# Reading substitutions in a minibinder against phosphoheptose isomerase

The target is a bacterial phosphoheptose isomerase: MNPNSRDKTALLFQRYPCLAPLAGVLTAATEAVVRCHVRDGLVLLCGNGGSAADAAHISGEWLKGFLSQRPPLPGQAAALARELGDAPLAARLQRGLRAVNLCEASSIITATANDLGPELIFAQQVFALGRPGDILIGLSTSGNAENVTRAMQTARATGLTTIGFTGARPGRMDPFCDLLFKVPETETYRVQELHLPLYHALCALVEAACFGT

The starting binder is a helical miniprotein of 74 residues: GKEEAYDYIRDNGLLDVYYEFRFLYNANFKAKGKKITEAELEKLFKDVAKALGVDADSPKGKKALEFFKELFLN

The site has two neighbouring parts. In one, a target helix presents nonpolar V34 and V38 among R35, H37 and R39, with D40 in the loop that follows. The binder meets these with its first and second helices. The other part comprises target L73, P74, G75, Q76 and A79, with R95 nearby, and is covered mainly by the binder's second helix.

Every structure and binding outcome here comes from computational prediction, and none is measured. Each candidate is made from the best design so far, the incumbent, and compared with it. Substitutions are always in the binder.

## Y to F at position 6

Q: I'm thinking about Y to F at position 6. Is it worth it?

A: Not for binding, as no real change is expected. In the first helix, Y6 rests against target V38 and R39, and F6 does the same, although binder R10 loses its contact with target V34. The ring seems to do the work here, with little need for the hydroxyl. The starting design remains the incumbent.

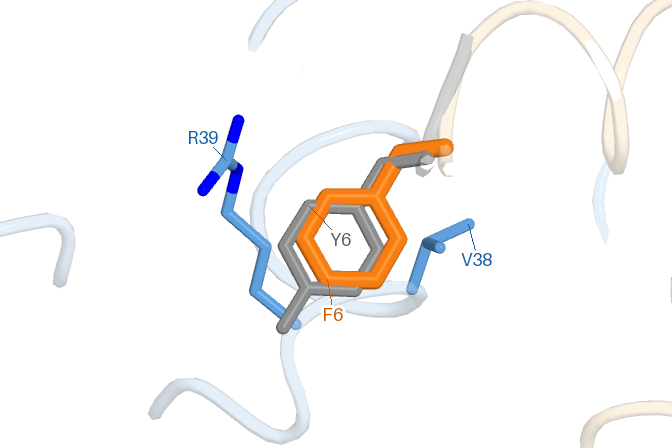
Y to F at position 6, with the old side chain in gray, the new one in orange, and target V38 and R39 in blue. In every panel, a dashed line is a polar contact in that particular model; a bond that most other predictions lack is treated as absent in the text.

## F to Y at position 23

Q: How does F to Y at position 23 compare with the incumbent?

A: It is predicted to underperform by a wide margin. F23, in the second helix, lies against target G75, Q76 and A79. Glycine and alanine are small enough to let a ring approach the backbone closely, so an added hydroxyl may find neither room nor a partner. That is only an inference, since the candidate cannot be placed reliably on the target. F23 stays.

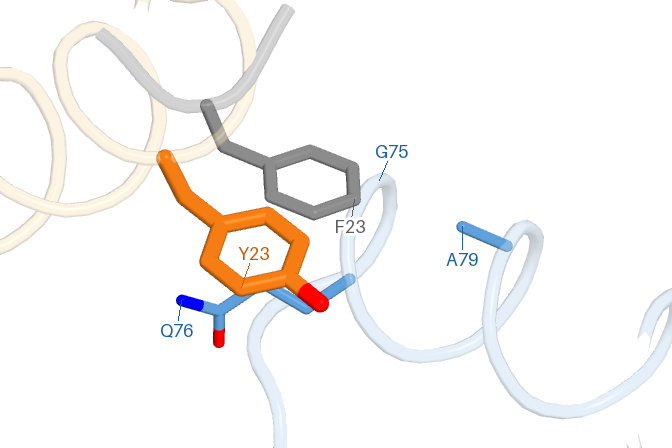
F to Y at position 23, beside target G75, Q76 and A79.

## A to L at position 27

Q: Is A to L at position 27 worth synthesizing if my goal is tighter binding?

A: Likely yes, with a large gain predicted. A27, a turn beyond F23, has no stable contact with the target, while L27 just reaches target A79. Elsewhere, binder Y19 gains a hydrogen bond to the backbone of target C210, binder E20 settles against target G75, and binder L15 leaves C210.

So light a touch hardly explains the size of the gain. Leucine may instead help seat the whole second helix. This candidate becomes the incumbent.

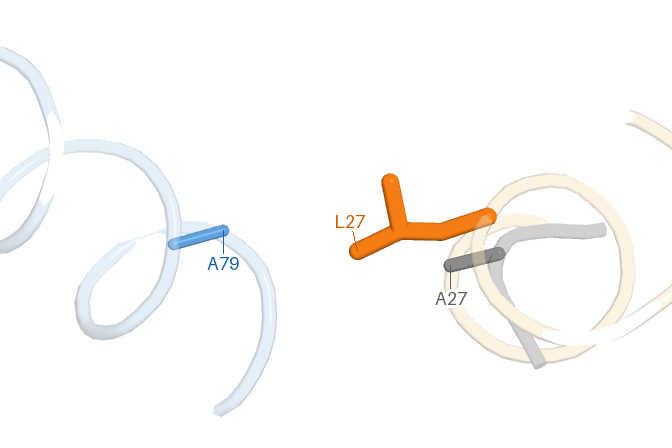
A to L at position 27, beside target A79.

## R to N at position 22

Q: Would R to N at position 22 be worthwhile?

A: Probably not; binding is predicted to fall. From the second helix, R22 hydrogen-bonds to the backbone of target V38 and lies along target D40, forming a salt bridge with it. N22 keeps only a hydrogen bond to D40, and binder Y19 loses its bond to target C210. A short, neutral amide apparently cannot replace arginine's reach and charge, so R22 stays.

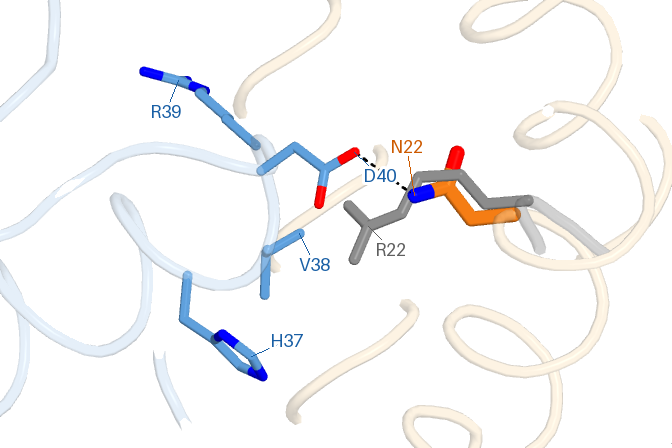
R to N at position 22, with target H37, V38, R39 and D40.

## E to Q at position 3, D to I at position 16, Y to I at position 18

Q: How do E to Q at position 3, D to I at position 16 and Y to I at position 18 together affect the binder?

A: The candidate probably underperforms the incumbent. In the first helix, E3 forms salt bridges with target R35 and R39, whereas Q3 only hydrogen-bonds to R39. In the second, D16 sits against target L73 and pairs with R95, while I16 merely grazes them. I18 gives up the packing and backbone hydrogen bond that Y18 makes with target V38.

Binder L24 gains contact with target G75, but binder R22 loses its salt bridge and Y19 its bond to target C210. Lost charge pairing is a plausible cause, though no single substitution can be blamed. None is kept.

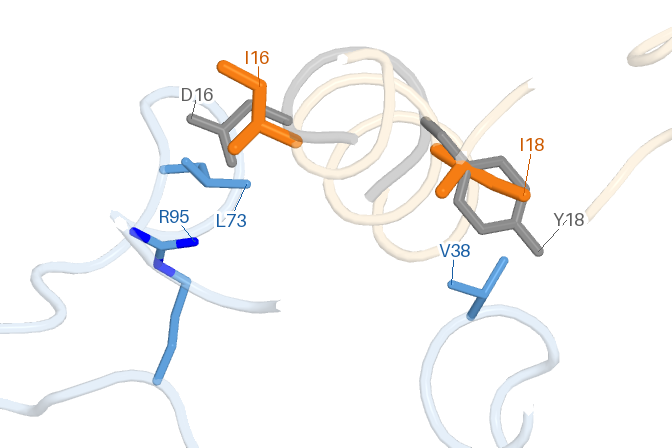
D to I at position 16 and Y to I at position 18, with target V38, L73 and R95.

## E to L at position 3, D to E at position 16, L to A at position 24

Q: For tighter binding, should I make a candidate with E to L at position 3, D to E at position 16 and L to A at position 24?

A: No, it is predicted to bind far worse. No dependable complex emerges, so only the old contacts can guide us. L3 cannot form the salt bridges of E3 with target R35 and R39. E16 keeps the charge that suits target R95 but is longer, and A24 trims a second-helix residue that brushes target G75. Any of these could contribute, and the incumbent stands.

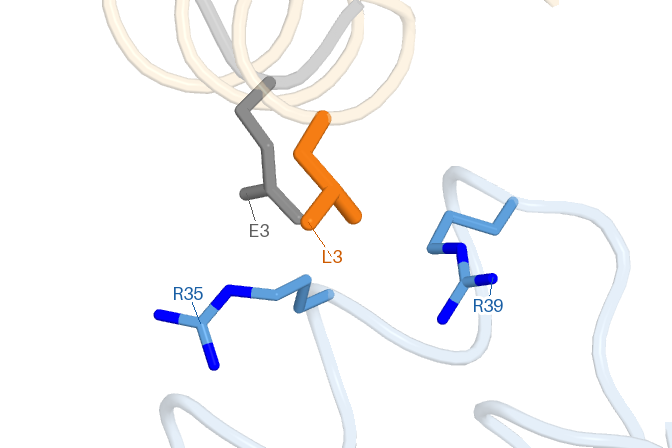
E to L at position 3, with target R35 and R39.

## Y to L at position 18

Q: I'm considering Y to L at position 18. Is it worth it?

A: Probably, yes. A gain in binding is predicted. Y18 presses against target V38 and hydrogen-bonds to its backbone, while L18 hardly reaches it, so the local contacts do not explain the gain.

The benefit may lie elsewhere. Binder E20 gains a hydrogen bond to the backbone of target Q76, binder L24 closes onto target G75, and binder R10 no longer sits near the like charge of target R35. The smaller side chain perhaps lets the binder settle differently. L18 joins L27 in the incumbent.

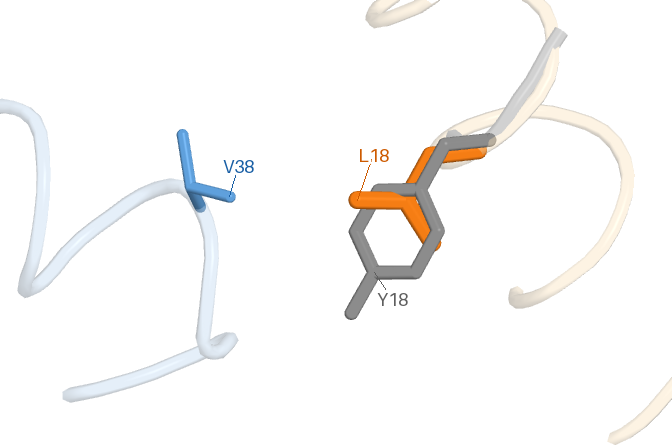
Y to L at position 18, beside target V38.

## Y to F at position 6, R to K at position 10, L to K at position 27

Q: How does a candidate with Y to F at position 6, R to K at position 10 and L to K at position 27 measure up?

A: It is expected to fall short of the incumbent. F6 preserves the contacts with target V38 and R39. R10, in the first helix, now pairs with target E31 and leans on V34, but K10 only skims V34. K27 trades a light touch on target A79 for a positive charge near target R82.

The new contacts of binder E20 with target Q76 and binder L24 with target G75 vanish, as does the bridge from binder E3 to target R35. Since F6 alone is about neutral in the starting design, the lysines are the likelier causes. The incumbent is unchanged.

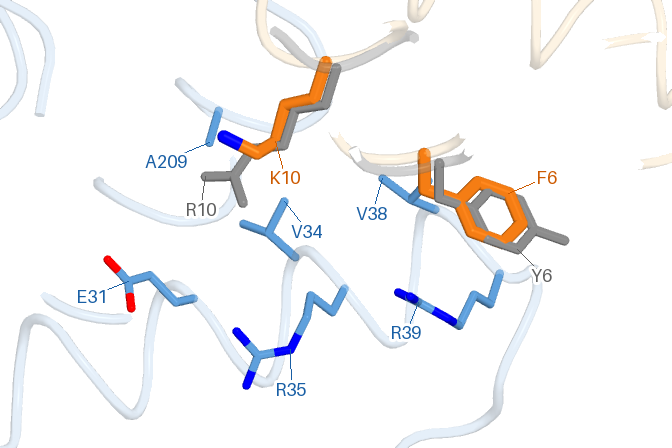
Y to F at position 6 and R to K at position 10, with target E31, V34, R35, V38, R39 and A209.

## D to N at position 11

Q: Is D to N at position 11 worth synthesizing for tighter binding?

A: Probably not; predicted binding looks unchanged. This first-helix position makes no lasting contact with the target as either D or N, which may be why removing its charge matters little. The incumbent keeps D11.

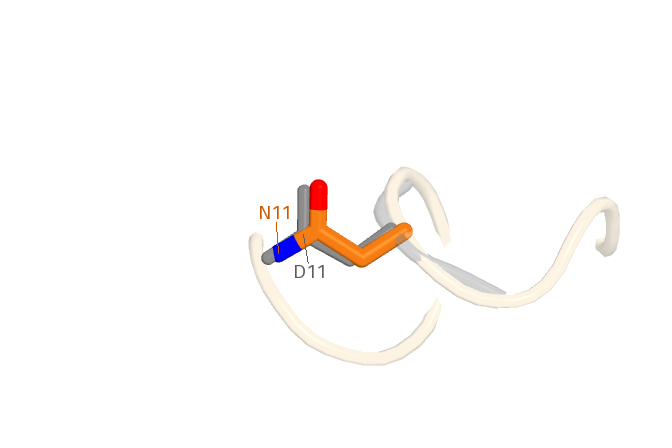
D to N at position 11, with no target residue near enough to draw.

## R to N at position 22, with L18 in place

Q: What about R to N at position 22, now that the incumbent carries L18?

A: It is probably not worth it, as binding is predicted to fall sharply. The salt bridge to target D40 and the bond to the V38 backbone disappear again, and this time N22 scarcely meets D40. Binder R10 also slips off target V34. A loss in both backgrounds suggests that R22 is an anchor, and it is retained.

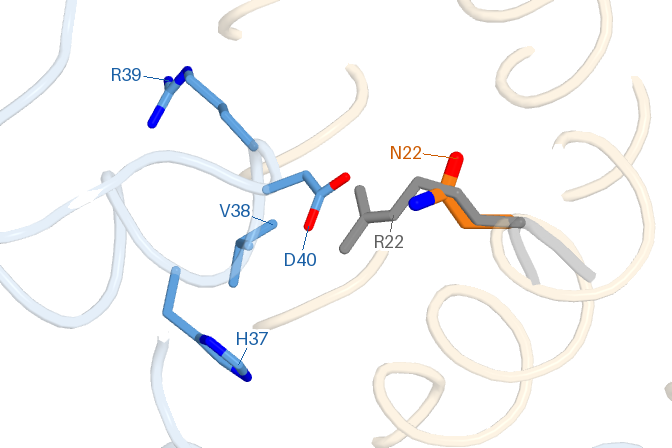
R to N at position 22, beside target H37, V38, R39 and D40.

## R to S at position 10, D to N at position 16, F to I at position 23

Q: How do R to S at position 10, D to N at position 16 and F to I at position 23 fare against the incumbent?

A: Together they are predicted to do far worse. The candidate has no trustworthy bound arrangement, so its contacts are unknown. Chemically, S10 and N16 lack the charges that pair with target E31 and R95, and I23 puts a branched side chain where a flat ring covers target G75, Q76 and A79. These effects cannot be separated, and all are left behind.

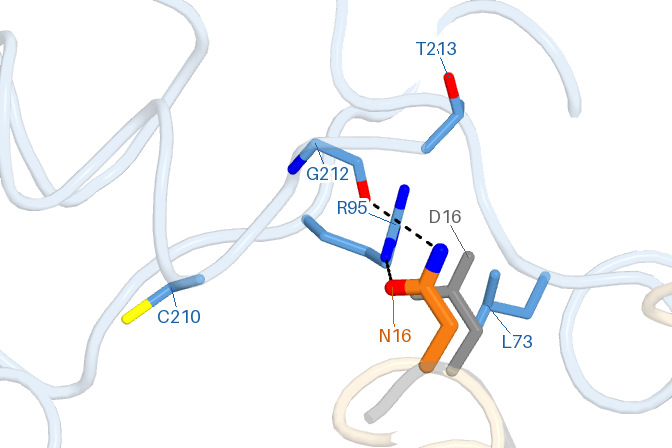
D to N at position 16, with target L73, R95, C210, G212 and T213.

## R to L at position 10, L to M at position 18, F to T at position 23

Q: If I want tighter binding, should I combine R to L at position 10, L to M at position 18 and F to T at position 23?

A: No, a large loss is expected. L10 nestles against target V34 and V38 but cannot pair with E31. M18, like L18, only brushes V38. T23 still meets target Q76 but leaves G75 and A79.

Binder L15 regains target C210, while Y19 loses its bond there and binder E20 loses its packing against G75 and its bond to Q76. The result fits a need for F23, without isolating it. The incumbent holds.

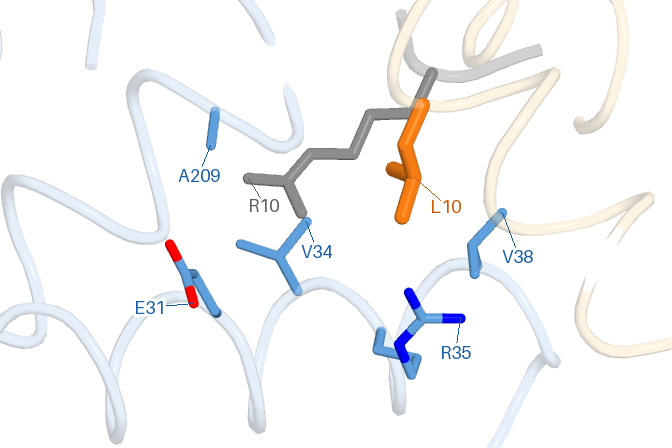
R to L at position 10, with target E31, V34, R35, V38 and A209.

## Y to S at position 6, E to V at position 20, F to Q at position 23

Q: Suppose I try Y to S at position 6, E to V at position 20 and F to Q at position 23. Is that worthwhile?

A: Probably not; predicted binding drops steeply. No convincing placement on the target is found. S6 removes the ring against target V38 and R39, and Q23 removes the one against G75, Q76 and A79. E20 lies along target L73 to G75 and hydrogen-bonds to the backbone of G75 and Q76, which a valine side chain cannot do. Both parts of the site probably suffer, and nothing is carried forward.

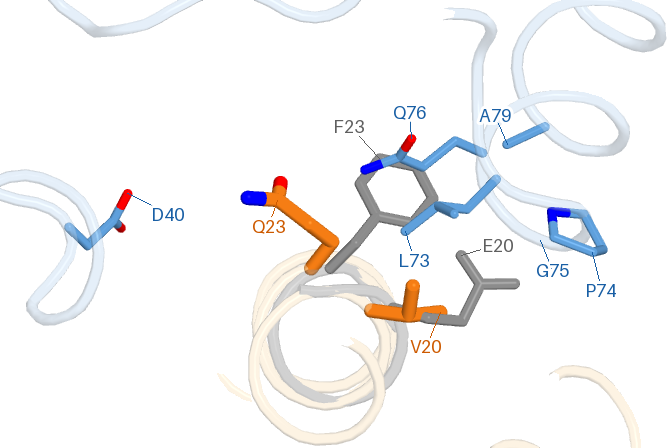
E to V at position 20 and F to Q at position 23, laid onto the earlier design's pose, with target D40, L73, P74, G75, Q76 and A79.

## D to N at position 11, E to D at position 20, F to H at position 68

Q: How do D to N at position 11, E to D at position 20 and F to H at position 68 compare with the incumbent?

A: This candidate is predicted to outperform it. The shorter D20 keeps the backbone bonds to target G75 and Q76 and still lies against L73 and G75. It leaves target P74, which A51 in the binder's third helix now meets. Neither position 11 nor position 68, in the fourth helix, holds a target contact before or after.

A shorter acid may draw the surfaces together, and N11 alone has little effect, but an indirect contribution from H68 remains possible. All three substitutions enter the incumbent.

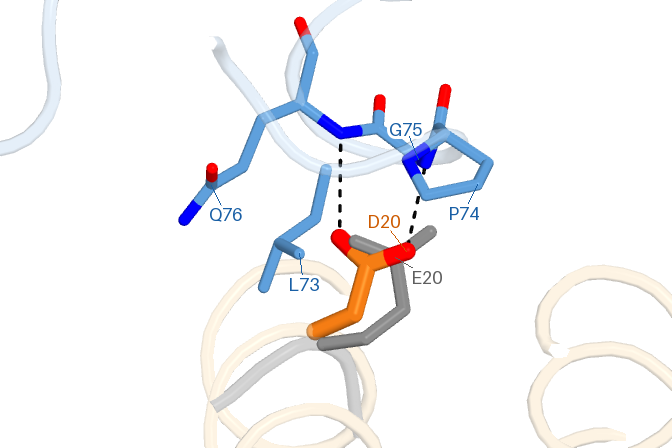
E to D at position 20, with target L73, P74, G75 and Q76.

## L to N at position 52

Q: Is L to N at position 52 worth making for tighter binding?

A: Probably not, since computed binding is about the same. In the third helix, both L52 and N52 rest on target P74, although binder D20 loses its packing against target G75. This position seems to tolerate a polar residue of similar size. L52 stays.

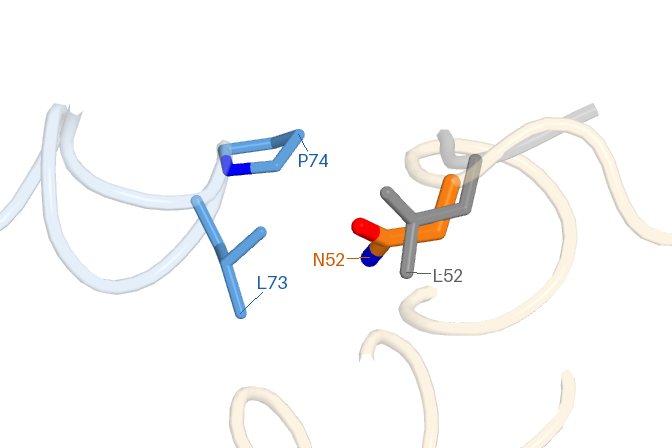
L to N at position 52, beside target L73 and P74.

## What this target wants from a binder

The best design overall is: GKEEAYDYIRNNGLLDVLYDFRFLYNLNFKAKGKKITEAELEKLFKDVAKALGVDADSPKGKKALEFHKELFLN

It carries D to N at position 11, Y to L at position 18, E to D at position 20, A to L at position 27 and F to H at position 68. Its interface is confidently modelled, and it is predicted to bind far better than the starting design.

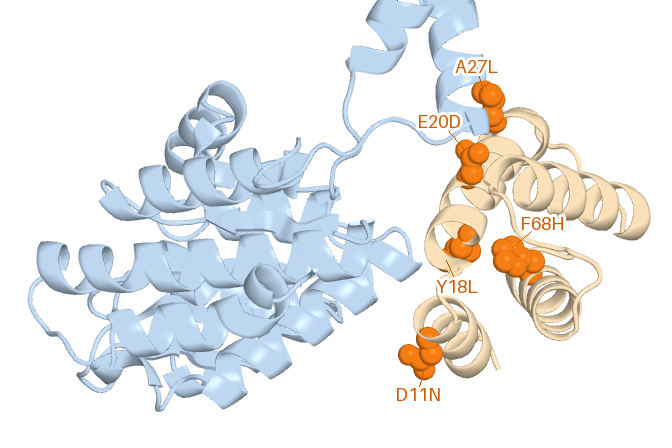
The whole final complex, with the target in pale blue, the binder in pale orange, and side chains that differ from the start as orange spheres.

The predictions favor an interface carried by the binder's second helix. The clearest preferences are a long, positive R22 for target D40 and the V38 backbone, and a plain aromatic F23 over target G75, Q76 and A79. Leucine is favored at positions 18 and 27, apparently for indirect reasons. Position 20 suits an acid that can hydrogen-bond to the target backbone at G75 and Q76.

Around this core, position 6 accepts either Y or F against target V38 and R39. Binder L15, Y19 and L24 add packing, and Y19 bonds to the backbone of target C210. Binder E3, R10 and D16 complement the charges of target R39, E31 and R95, respectively, though their value is inferred only from combined substitutions.

The predictions argue against asparagine at position 22 and against replacing F23, even with tyrosine. More tentatively, they disfavor stripping away the surrounding salt bridges or placing a positive charge at position 27, near target R82.